This site asks a small binder to grip a long helical surface on which oily and charged side chains lie close together. Aromatic and aliphatic groups offer nonpolar surface to bury, while the glutamates and lysines among them need either a partner or continued access to water. The target is annotated as an outer membrane protein porin from Tanacetum cinerariifolium.

Target sequence: MKQQIILFEEDKRKFLAKNEFLEKVSSSVQKEYNDLLASNDVLRQRLETKFKFLKQDHSLEKMFDIIEKEYESNVSNIFITSSTFKTKNLELVKEMGDKVKRFDDEKMVFENKISKLENDLIQRVKDFDDVKTELSRRTDKFETYFTNLEKENALLK

The binder is a 63-residue miniprotein that presents two helices to the site.

Starting design: MTLRERMEALAERMYDEEIEEIEEEADDDDDTEDAYEVAELHYGPVYRAMMHFADSVEELLAA

Predicted complex (target, then binder):
Amino acid sequence: MKQQIILFEEDKRKFLAKNEFLEKVSSSVQKEYNDLLASNDVLRQRLETKFKFLKQDHSLEKMFDIIEKEYESNVSNIFITSSTFKTKNLELVKEMGDKVKRFDDEKMVFENKISKLENDLIQRVKDFDDVKTELSRRTDKFETYFTNLEKENALLK
Amino acid sequence: MTLRERMEALAERMYDEEIEEIEEEADDDDDTEDAYEVAELHYGPVYRAMMHFADSVEELLAA
């Protein structure tokens, strides 16, 4: 029973730690997405200006080549930021793993302390019971002794 | 080939490069699984942004 409860609590803690990590990653990804959308809007505006005369001069395929190259160049800057962000996310994964391991180690220490305290309590209860038994034995011995003395005194009568 | 198709190919290349980086940097199977999960989370929004951009620019070209 206690071991199964401890295992369930460990699983719950690991789940909560991973959920917290994924929430942080999700927030970071959302920020990156918004930054990318803003960058895309700027690029779109630049392309809109260019297209007023490029469309007259270029085939559709050539315009797509230009758009793709400009997007890659624009995203290269974002990719550097995104790559740094991705590296930070990998560091967060490692950090959360280290936290879970540290919590597991700390839990083990606490479990050992609890187990030792439980054993100490059991021993103290046993020691107390032993003292009670010895007191009872001594009380019985004294009662027997006094009874014998009363018996002797009564016979002098 | 449509602009959307070109942008989709670019997004797939970017995802493949991200996976290659994870495989080069990962030291532990658990870290690798989490890193792939992060890559999947990252790829979705980036893909959507790229498709939105492609659709928006194709609208400009049609106008």
């Amino acid at each position: 029973m206690k071991q199964q409860i401890i295992l369930f609590e460990e699983d719950k803690r690991k789940f909560l730690a991973k959920n917290e990590f994924l929430e942080k990653v999700s927030s970071s990804v959302q920020k990156e997405y918004n930054d990318l959308l803003a960058s895309n809007d700027v690029l779109r505006q630049r392309l809109e200006t260019k297209f007023k005369f490029l469309k007259q001069d270029h085939s559709l395929e050539k315009m797509f080549d230009i758009i793709e190259k400009e997007y890659e160049s624009n995203v290269s800057n974002i990719f550097i930021t995104s790559s740094t962000f991705k590296t930070k996310n990998l560091e967060l994964v490692k950090e959360m793993g280290d936290k879970v391991k540290r919590f597991d180690d700390e839990k083990m220490v606490f479990e050992n302390k609890i187990s030792k305290l439980e054993n100490d309590l059991i021993q103290r209860v046993k020691d107390f019971d032993d003292v009670k038994t010895e007191l009872s034995r001594r009380t019985d011995k004294f009662e027997t002794y006094f009874t014998n003395l009363e018996k002797e005194n009564a016979l002098l009568k | 080939m449509t602009l959307r198709e070109r942008m989709e190919a670019l997004a797939e290349r970017m995802y493949d490069e991200e996976i290659e980086e994870i495989e080069e940097e990962a030291d532990d199977d658990d870290d690798t699984e989490d890193a792939y999960e992060v890559a999947e989370l990252h790829y979705g929004p980036v893909y959507r942004a790229m498709m939105h951009f492609a659709d928006s620019v194709e609208e400009l070209l049609a106008a």

All structures and outcomes here are computed, with each effect judged by comparing predicted interfaces, and nothing is measured. Every replacement is in the binder, and each candidate is built on and compared with the current lead, initially the starting design.

## Candidate 1: positions 7 and 13

Met7→Ile + Arg13→Tyr is computed to be strongly unfavorable. In the starting design, these first-helix residues hold neighboring parts of the target: Met7 lies against its Tyr71, and Arg13 forms a salt bridge with its Glu72. Tyrosine cannot supply that charge, and isoleucine is shorter and stiffer than methionine. The candidate yields no reliable bound structure, however, so neither replacement can be singled out.

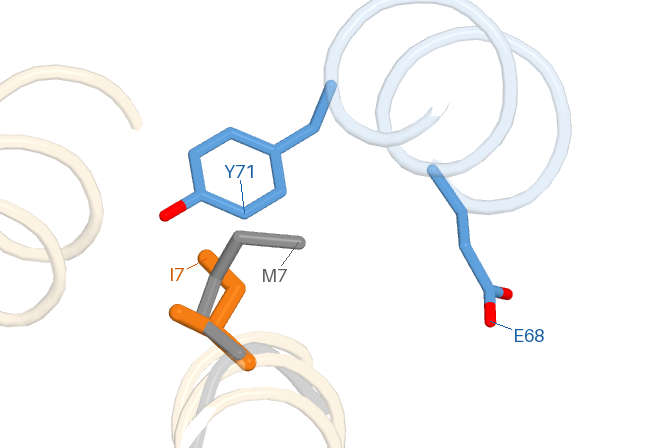
Met7→Ile near the target's Glu68 and Tyr71, with the old side chain gray, the new one orange and target residues blue. Throughout, dashed lines are the polar contacts of just the one model drawn; the discussion ignores those that don't recur across predictions.

## Candidate 2: position 34

Asp34→Arg is expected to enhance affinity. On the second helix, the aspartate pairs with the target's Lys18 and touches its Val93. Arginine gives up the salt bridge but keeps Val93 and reaches the target's Met96 as well. Its long stem plausibly covers this nonpolar patch while leaving the charged tip in water. Elsewhere, binder Leu10 and Leu60 gain contact with target Tyr71 and Phe51, respectively. This becomes the current lead.

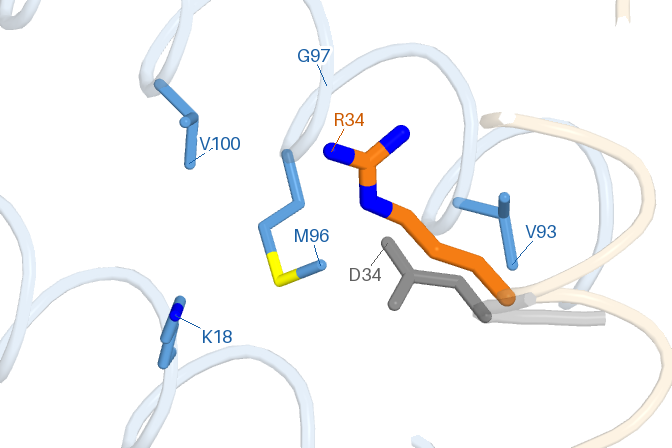
Asp34→Arg among the target's Lys18, Val93 and Met96.

## Candidate 3: positions 2 and 49

Thr2→Ser + Ala49→Met is expected to reduce affinity. Position 2, in a loop, only grazes the target's Phe64 with either side chain. Ala49, on the second helix, sits against target Tyr33 and Leu36, with a backbone hydrogen bond to Asn40. Methionine extends to the target's Leu37 and still touches Asn40, but the hydrogen bond disappears. Crowding is a plausible cause, though the pairing leaves it unproven.

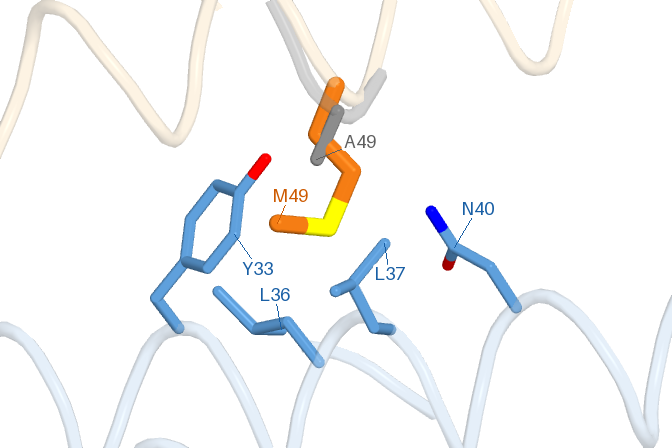
Ala49→Met beside the target's Tyr33, Leu36, Leu37 and Asn40.

## Candidate 4: position 49

On its own, Ala49→Gln is computed to be unfavorable. Like methionine, glutamine adds contact with the target's Leu37 and loses the backbone hydrogen bond to its Asn40. That polar and nonpolar side chains fare alike suggests a problem of size: alanine may let the helix approach the target more closely.

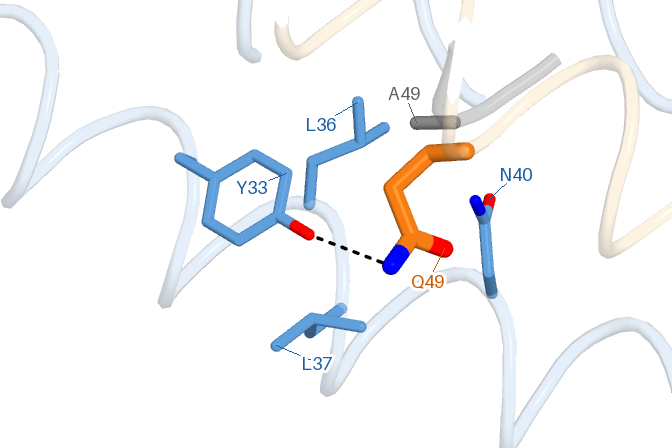
Ala49→Gln with the target's Tyr33, Leu36, Leu37 and Asn40.

## Candidate 5: positions 7 and 45

Met7→Leu + Pro45→Ala is computed to be essentially neutral. Leucine keeps the target's Tyr71 but not its Glu68, and alanine meets the target's Tyr33 just as proline does on the second helix. Small gains and losses elsewhere appear to balance. The proline ring seems dispensable, but the current lead stays.

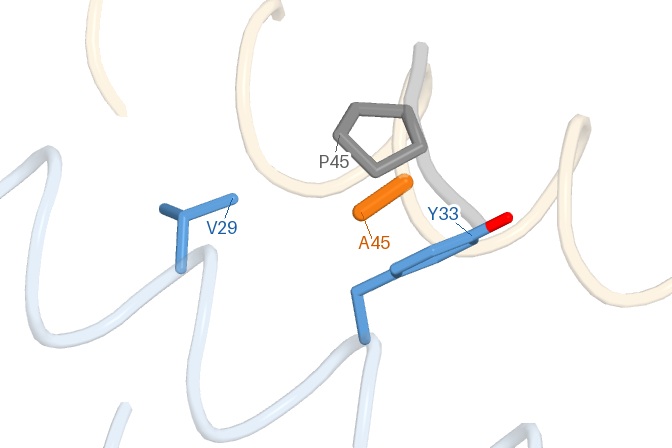
Pro45→Ala next to the target's Val29 and Tyr33.

## Candidate 6: position 45

With Pro45→Met, expected affinity hardly changes. Methionine retains the target's Tyr33 and spreads onto its Val29 and Gln30, while binder Leu10 loses touch with target Tyr71. Position 45 apparently has room for small and large side chains without rewarding either, and proline is retained.

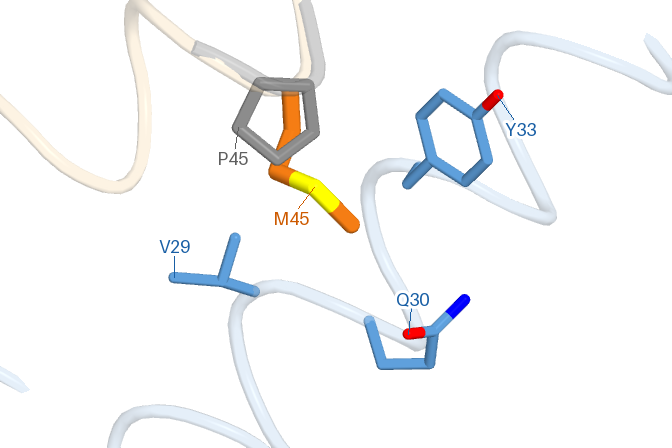
Pro45→Met with the target's Val29, Gln30 and Tyr33.

## Candidate 7: positions 14 and 35

The pair Met14→Tyr + Ala35→Leu is computed to be favorable. On the first helix, tyrosine keeps methionine's contact with the target's Val75 and adds Ile80. On the second, leucine settles against target Leu90 and Val93, which alanine scarcely reaches. A salt bridge also appears between binder Asp31 and target Lys94. Both replacements plausibly fill unused space over nonpolar surface, though their shares cannot be separated. Both join Arg34 in the current lead.

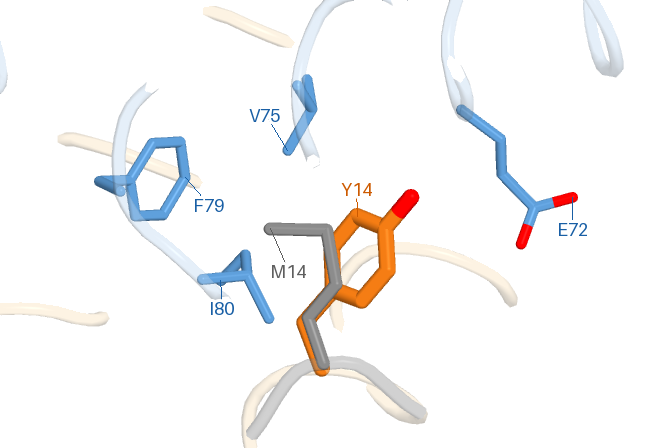
Met14→Tyr near the target's Val75, Phe79 and Ile80.

## Candidate 8: positions 10 and 34

A reduction in affinity is expected from Leu10→Met + Arg34→Phe. Methionine, on the first helix, adds the target's Glu68 and Tyr71 to leucine's contact with Glu72. Phenylalanine keeps target Val93 and Met96 and adds Lys18, Phe21 and Leu22. These broader contacts do not explain the result. The cost may lie next door, where binder Asp31 loses both its contact with target Val93 and its salt bridge to Lys94.

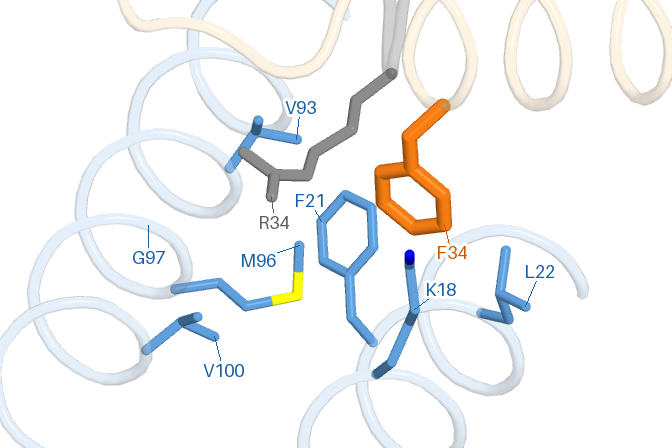
Arg34→Phe among the target's Lys18, Phe21, Leu22, Val93 and Met96.

## Candidate 9: positions 34 and 56

Arg34→His + Ser56→Asn is expected to reduce affinity sharply. Histidine holds the target's Val93 and Met96 and adds Phe21, but binder Asp31 again lets go of target Val93 and Lys94. Toward the end of the second helix, asparagine touches the target's Arg44 without making the hydrogen bond that serine does. A ring at 34 may disturb its neighbors, and the missing bond may add to the damage, but neither effect is isolated.

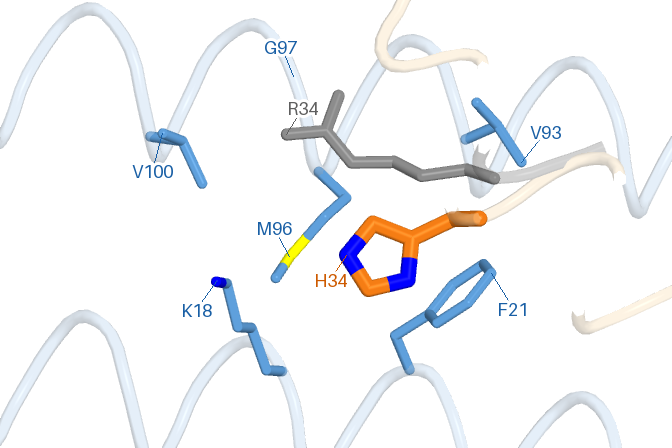
Arg34→His with the target's Phe21, Val93 and Met96.

## Candidate 10: positions 31 and 49

For Asp31→Ser + Ala49→Val, the computed effect is heavily unfavorable. Serine, early in the second helix, cannot replace aspartate's salt bridge to the target's Lys94 and only brushes Val93. Binder Asp27 loses its own bridge to that lysine too. Valine adds target Leu37 and Asn40 to the contacts alanine makes in the current lead, including a backbone hydrogen bond to Asn40, so that bond is no guarantee of a good outcome. Lost charge pairing and extra bulk at 49 could both contribute.

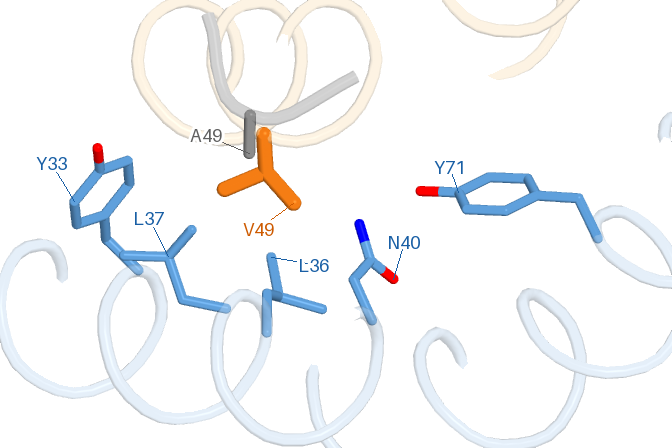
Ala49→Val against the target's Tyr33, Leu36, Leu37 and Asn40.

## Candidate 11: position 42

His42→Tyr leaves expected affinity about where it is. Midway along the second helix, histidine rests on the target's Phe79 and Phe85. Tyrosine keeps both and extends to Ser28, Val29 and Glu32, but the salt bridge from binder Asp27 to target Lys94 disappears, as does the contact of binder Leu60 with target Arg44. Gains and losses may cancel, and histidine stays.

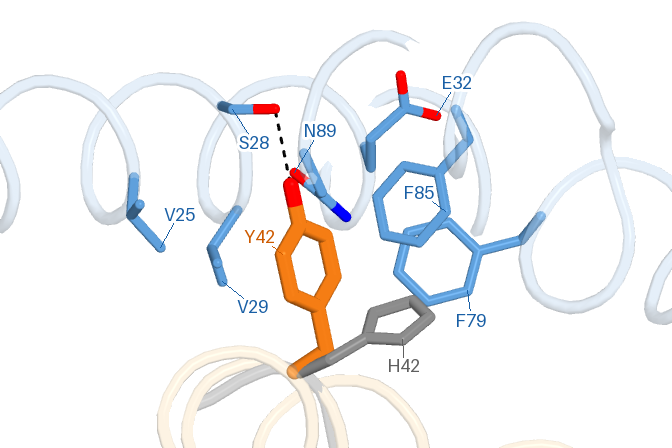
His42→Tyr among the target's Ser28, Val29, Glu32, Phe79 and Phe85.

## Candidate 12: positions 34 and 49

Combining Arg34→His + Ala49→Arg is computed to be very unfavorable. The prediction settles on no dependable binding mode, so there are no new contacts to read. The current lead has arginine lying over the target's Val93 and Met96, and alanine tucked against its Tyr33 and Leu36. A large charged group probably fits the latter spot poorly, but histidine at 34 also features in an earlier steep decline.

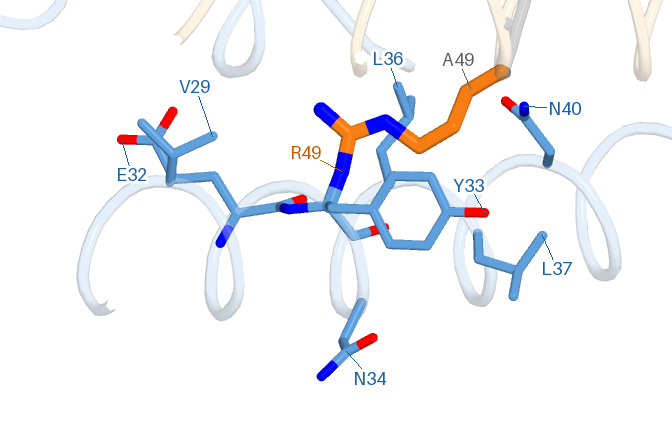
Ala49→Arg near the target's Tyr33, Leu36, Leu37 and Asn40.

## Candidate 13: positions 13 and 58

Arg13→Lys + Glu58→Asp, which preserves both charges, is expected to reduce affinity. Lysine keeps the salt bridge to the target's Glu72, and position 58, late in the second helix, remains at the fringe of the target's Phe64. These local contacts offer no explanation. Farther away, some contacts form while others break, including the bridge from binder Asp27 to target Lys94.

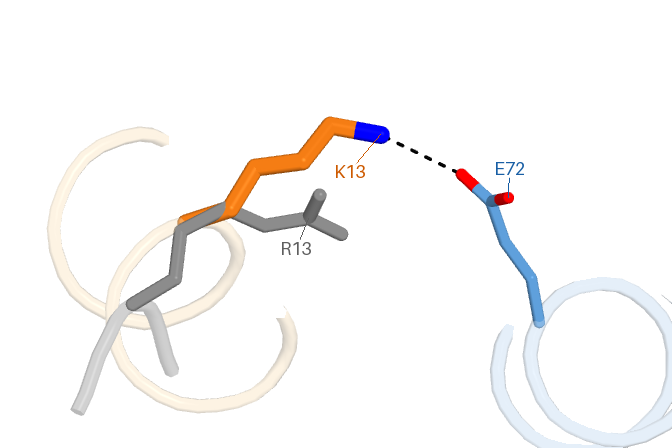
Arg13→Lys opposite the target's Glu72.

## Candidate 14: positions 41 and 61

No appreciable change in affinity is expected for Leu41→Gln + Leu61→Ile. Position 41 skims the target's Leu22, Val25 and Val29 with either side chain. Near the binder's C terminus, isoleucine covers target Phe51, Met63 and Phe64 as leucine does, and adds a backbone hydrogen bond to Lys55. Binder Asp31 loses its bridge to target Lys94, so that loss is not always costly. The current lead stands.

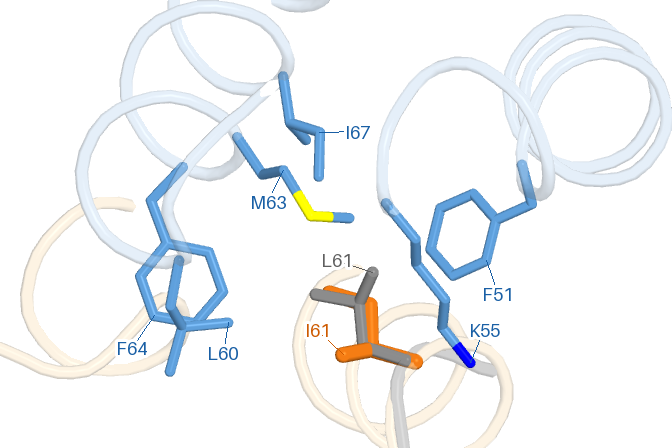
Leu61→Ile with the target's Phe51, Lys55, Met63 and Phe64.

## Candidate 15: positions 31 and 50

Asp31→Glu + Met50→Phe is expected to enhance affinity. Glutamate preserves aspartate's contact with the target's Val93 and its salt bridge to Lys94. On the second helix, phenylalanine extends methionine's contact with target Tyr71 across Val75 and Phe79, and binder Tyr14 gains a hydrogen bond to target Ser76. A flat ring should suit this aromatic, nonpolar patch, although glutamate's longer reach may also help. Both replacements enter the current lead.

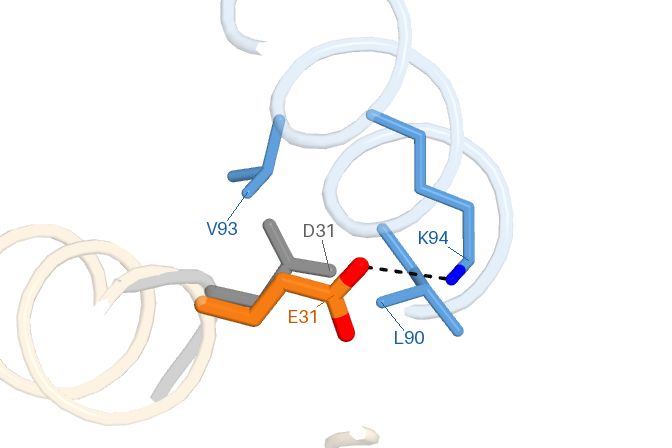
Asp31→Glu beside the target's Leu90, Val93 and Lys94.

## Candidate 16: positions 48 and 50

The computed effect of Arg48→Tyr + Phe50→Leu is strongly unfavorable. Tyrosine engages the target's Tyr33 and Leu37, where arginine only skirts Tyr33. Leucine gives up target Tyr71, Val75 and Phe79 for Ile78, and the binder shifts: its Leu3 and Arg6 leave the target's Phe64, and Arg6 loses its bridge to Glu61. Removing the ring at 50 may loosen an anchor, or the new tyrosine may pull the helix out of position.

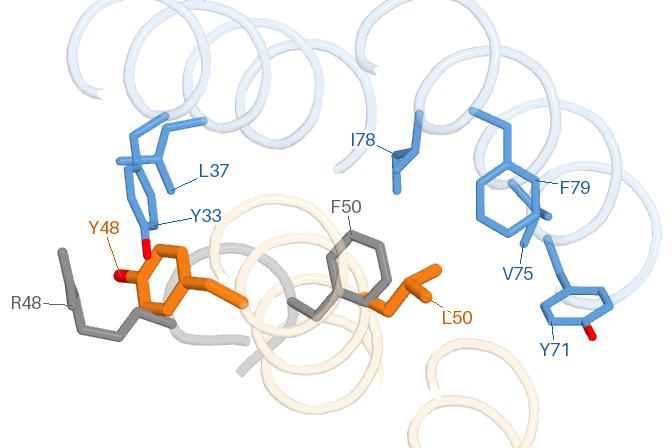
Phe50→Leu and Arg48→Tyr with the target's Tyr33, Leu37, Tyr71, Val75, Ile78 and Phe79.

## Candidate 17: positions 3 and 21

Leu3→Lys + Glu21→Ser is expected to reduce affinity greatly. At the start of the first helix, leucine lies on the target's Phe64 and Ile67, whereas lysine pairs with Glu68 and touches Tyr71. Farther along, serine loses glutamate's salt bridge to target Lys86. Binder Arg6 also loses target Glu61, Phe64 and Asp65. The helix seems to slide along the target, and either lost attachment could be responsible.

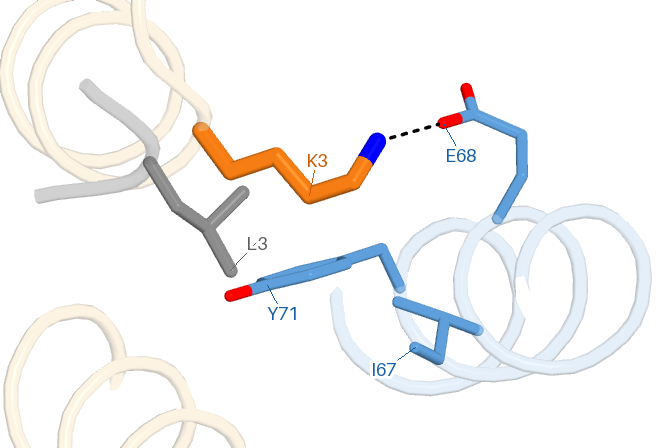
Leu3→Lys near the target's Ile67, Glu68 and Tyr71, with the old binder laid onto the new pose.

## The final design and its interface

The best design overall is candidate 15, which carries Met14→Tyr + Asp31→Glu + Asp34→Arg + Ala35→Leu + Met50→Phe. It is computed to be far more favorable than the starting design, and its interface is predicted with confidence.

Final design: MTLRERMEALAERYYDEEIEEIEEEADDDDETERLYEVAELHYGPVYRAFMHFADSVEELLAA

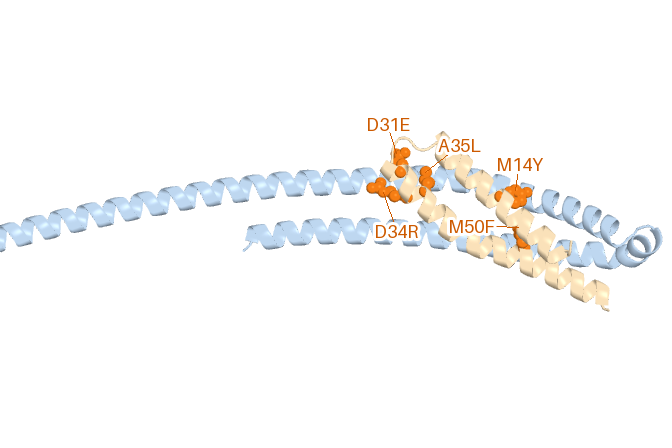
The whole final complex, with the target pale blue, the binder pale orange and side chains that differ from the start as orange spheres.

The predictions favor nonpolar cover along the length of the site. Aromatic binder residues occupy the middle, with Tyr14 and Phe50 over the target's Val75 and Phe79, and Phe50 and Phe53 against its Tyr71. At one end, binder Leu3, Leu60 and Leu61 cover the patch around target Phe51, Phe64 and Ile67. At the other, binder Leu35 and the long side chain of Arg34 cover target Leu90, Val93 and Met96. Of the retained replacements, only Arg34 is shown to be favorable on its own.

Around this core, the predictions favor complementary charges: binder Arg6 and Arg13 facing the target's acidic stretch from Glu61 to Glu72, Glu21 facing its Lys86, and Asp27 and Glu31 facing its Lys94. Binder Ser56 adds a hydrogen bond to target Arg44. Binder positions 42 and 45 tolerate the alternatives tried, while 49 is best left as alanine. Larger residues at 49 and rings at 34 appear worth avoiding, as do a charge at 3, the loss of the ring at 50 and the removal of paired charges, although most of this evidence comes from double replacements. Extra contacts alone do not make a design better here, and the favored side chains fill available space while leaving the binder seated in the same position.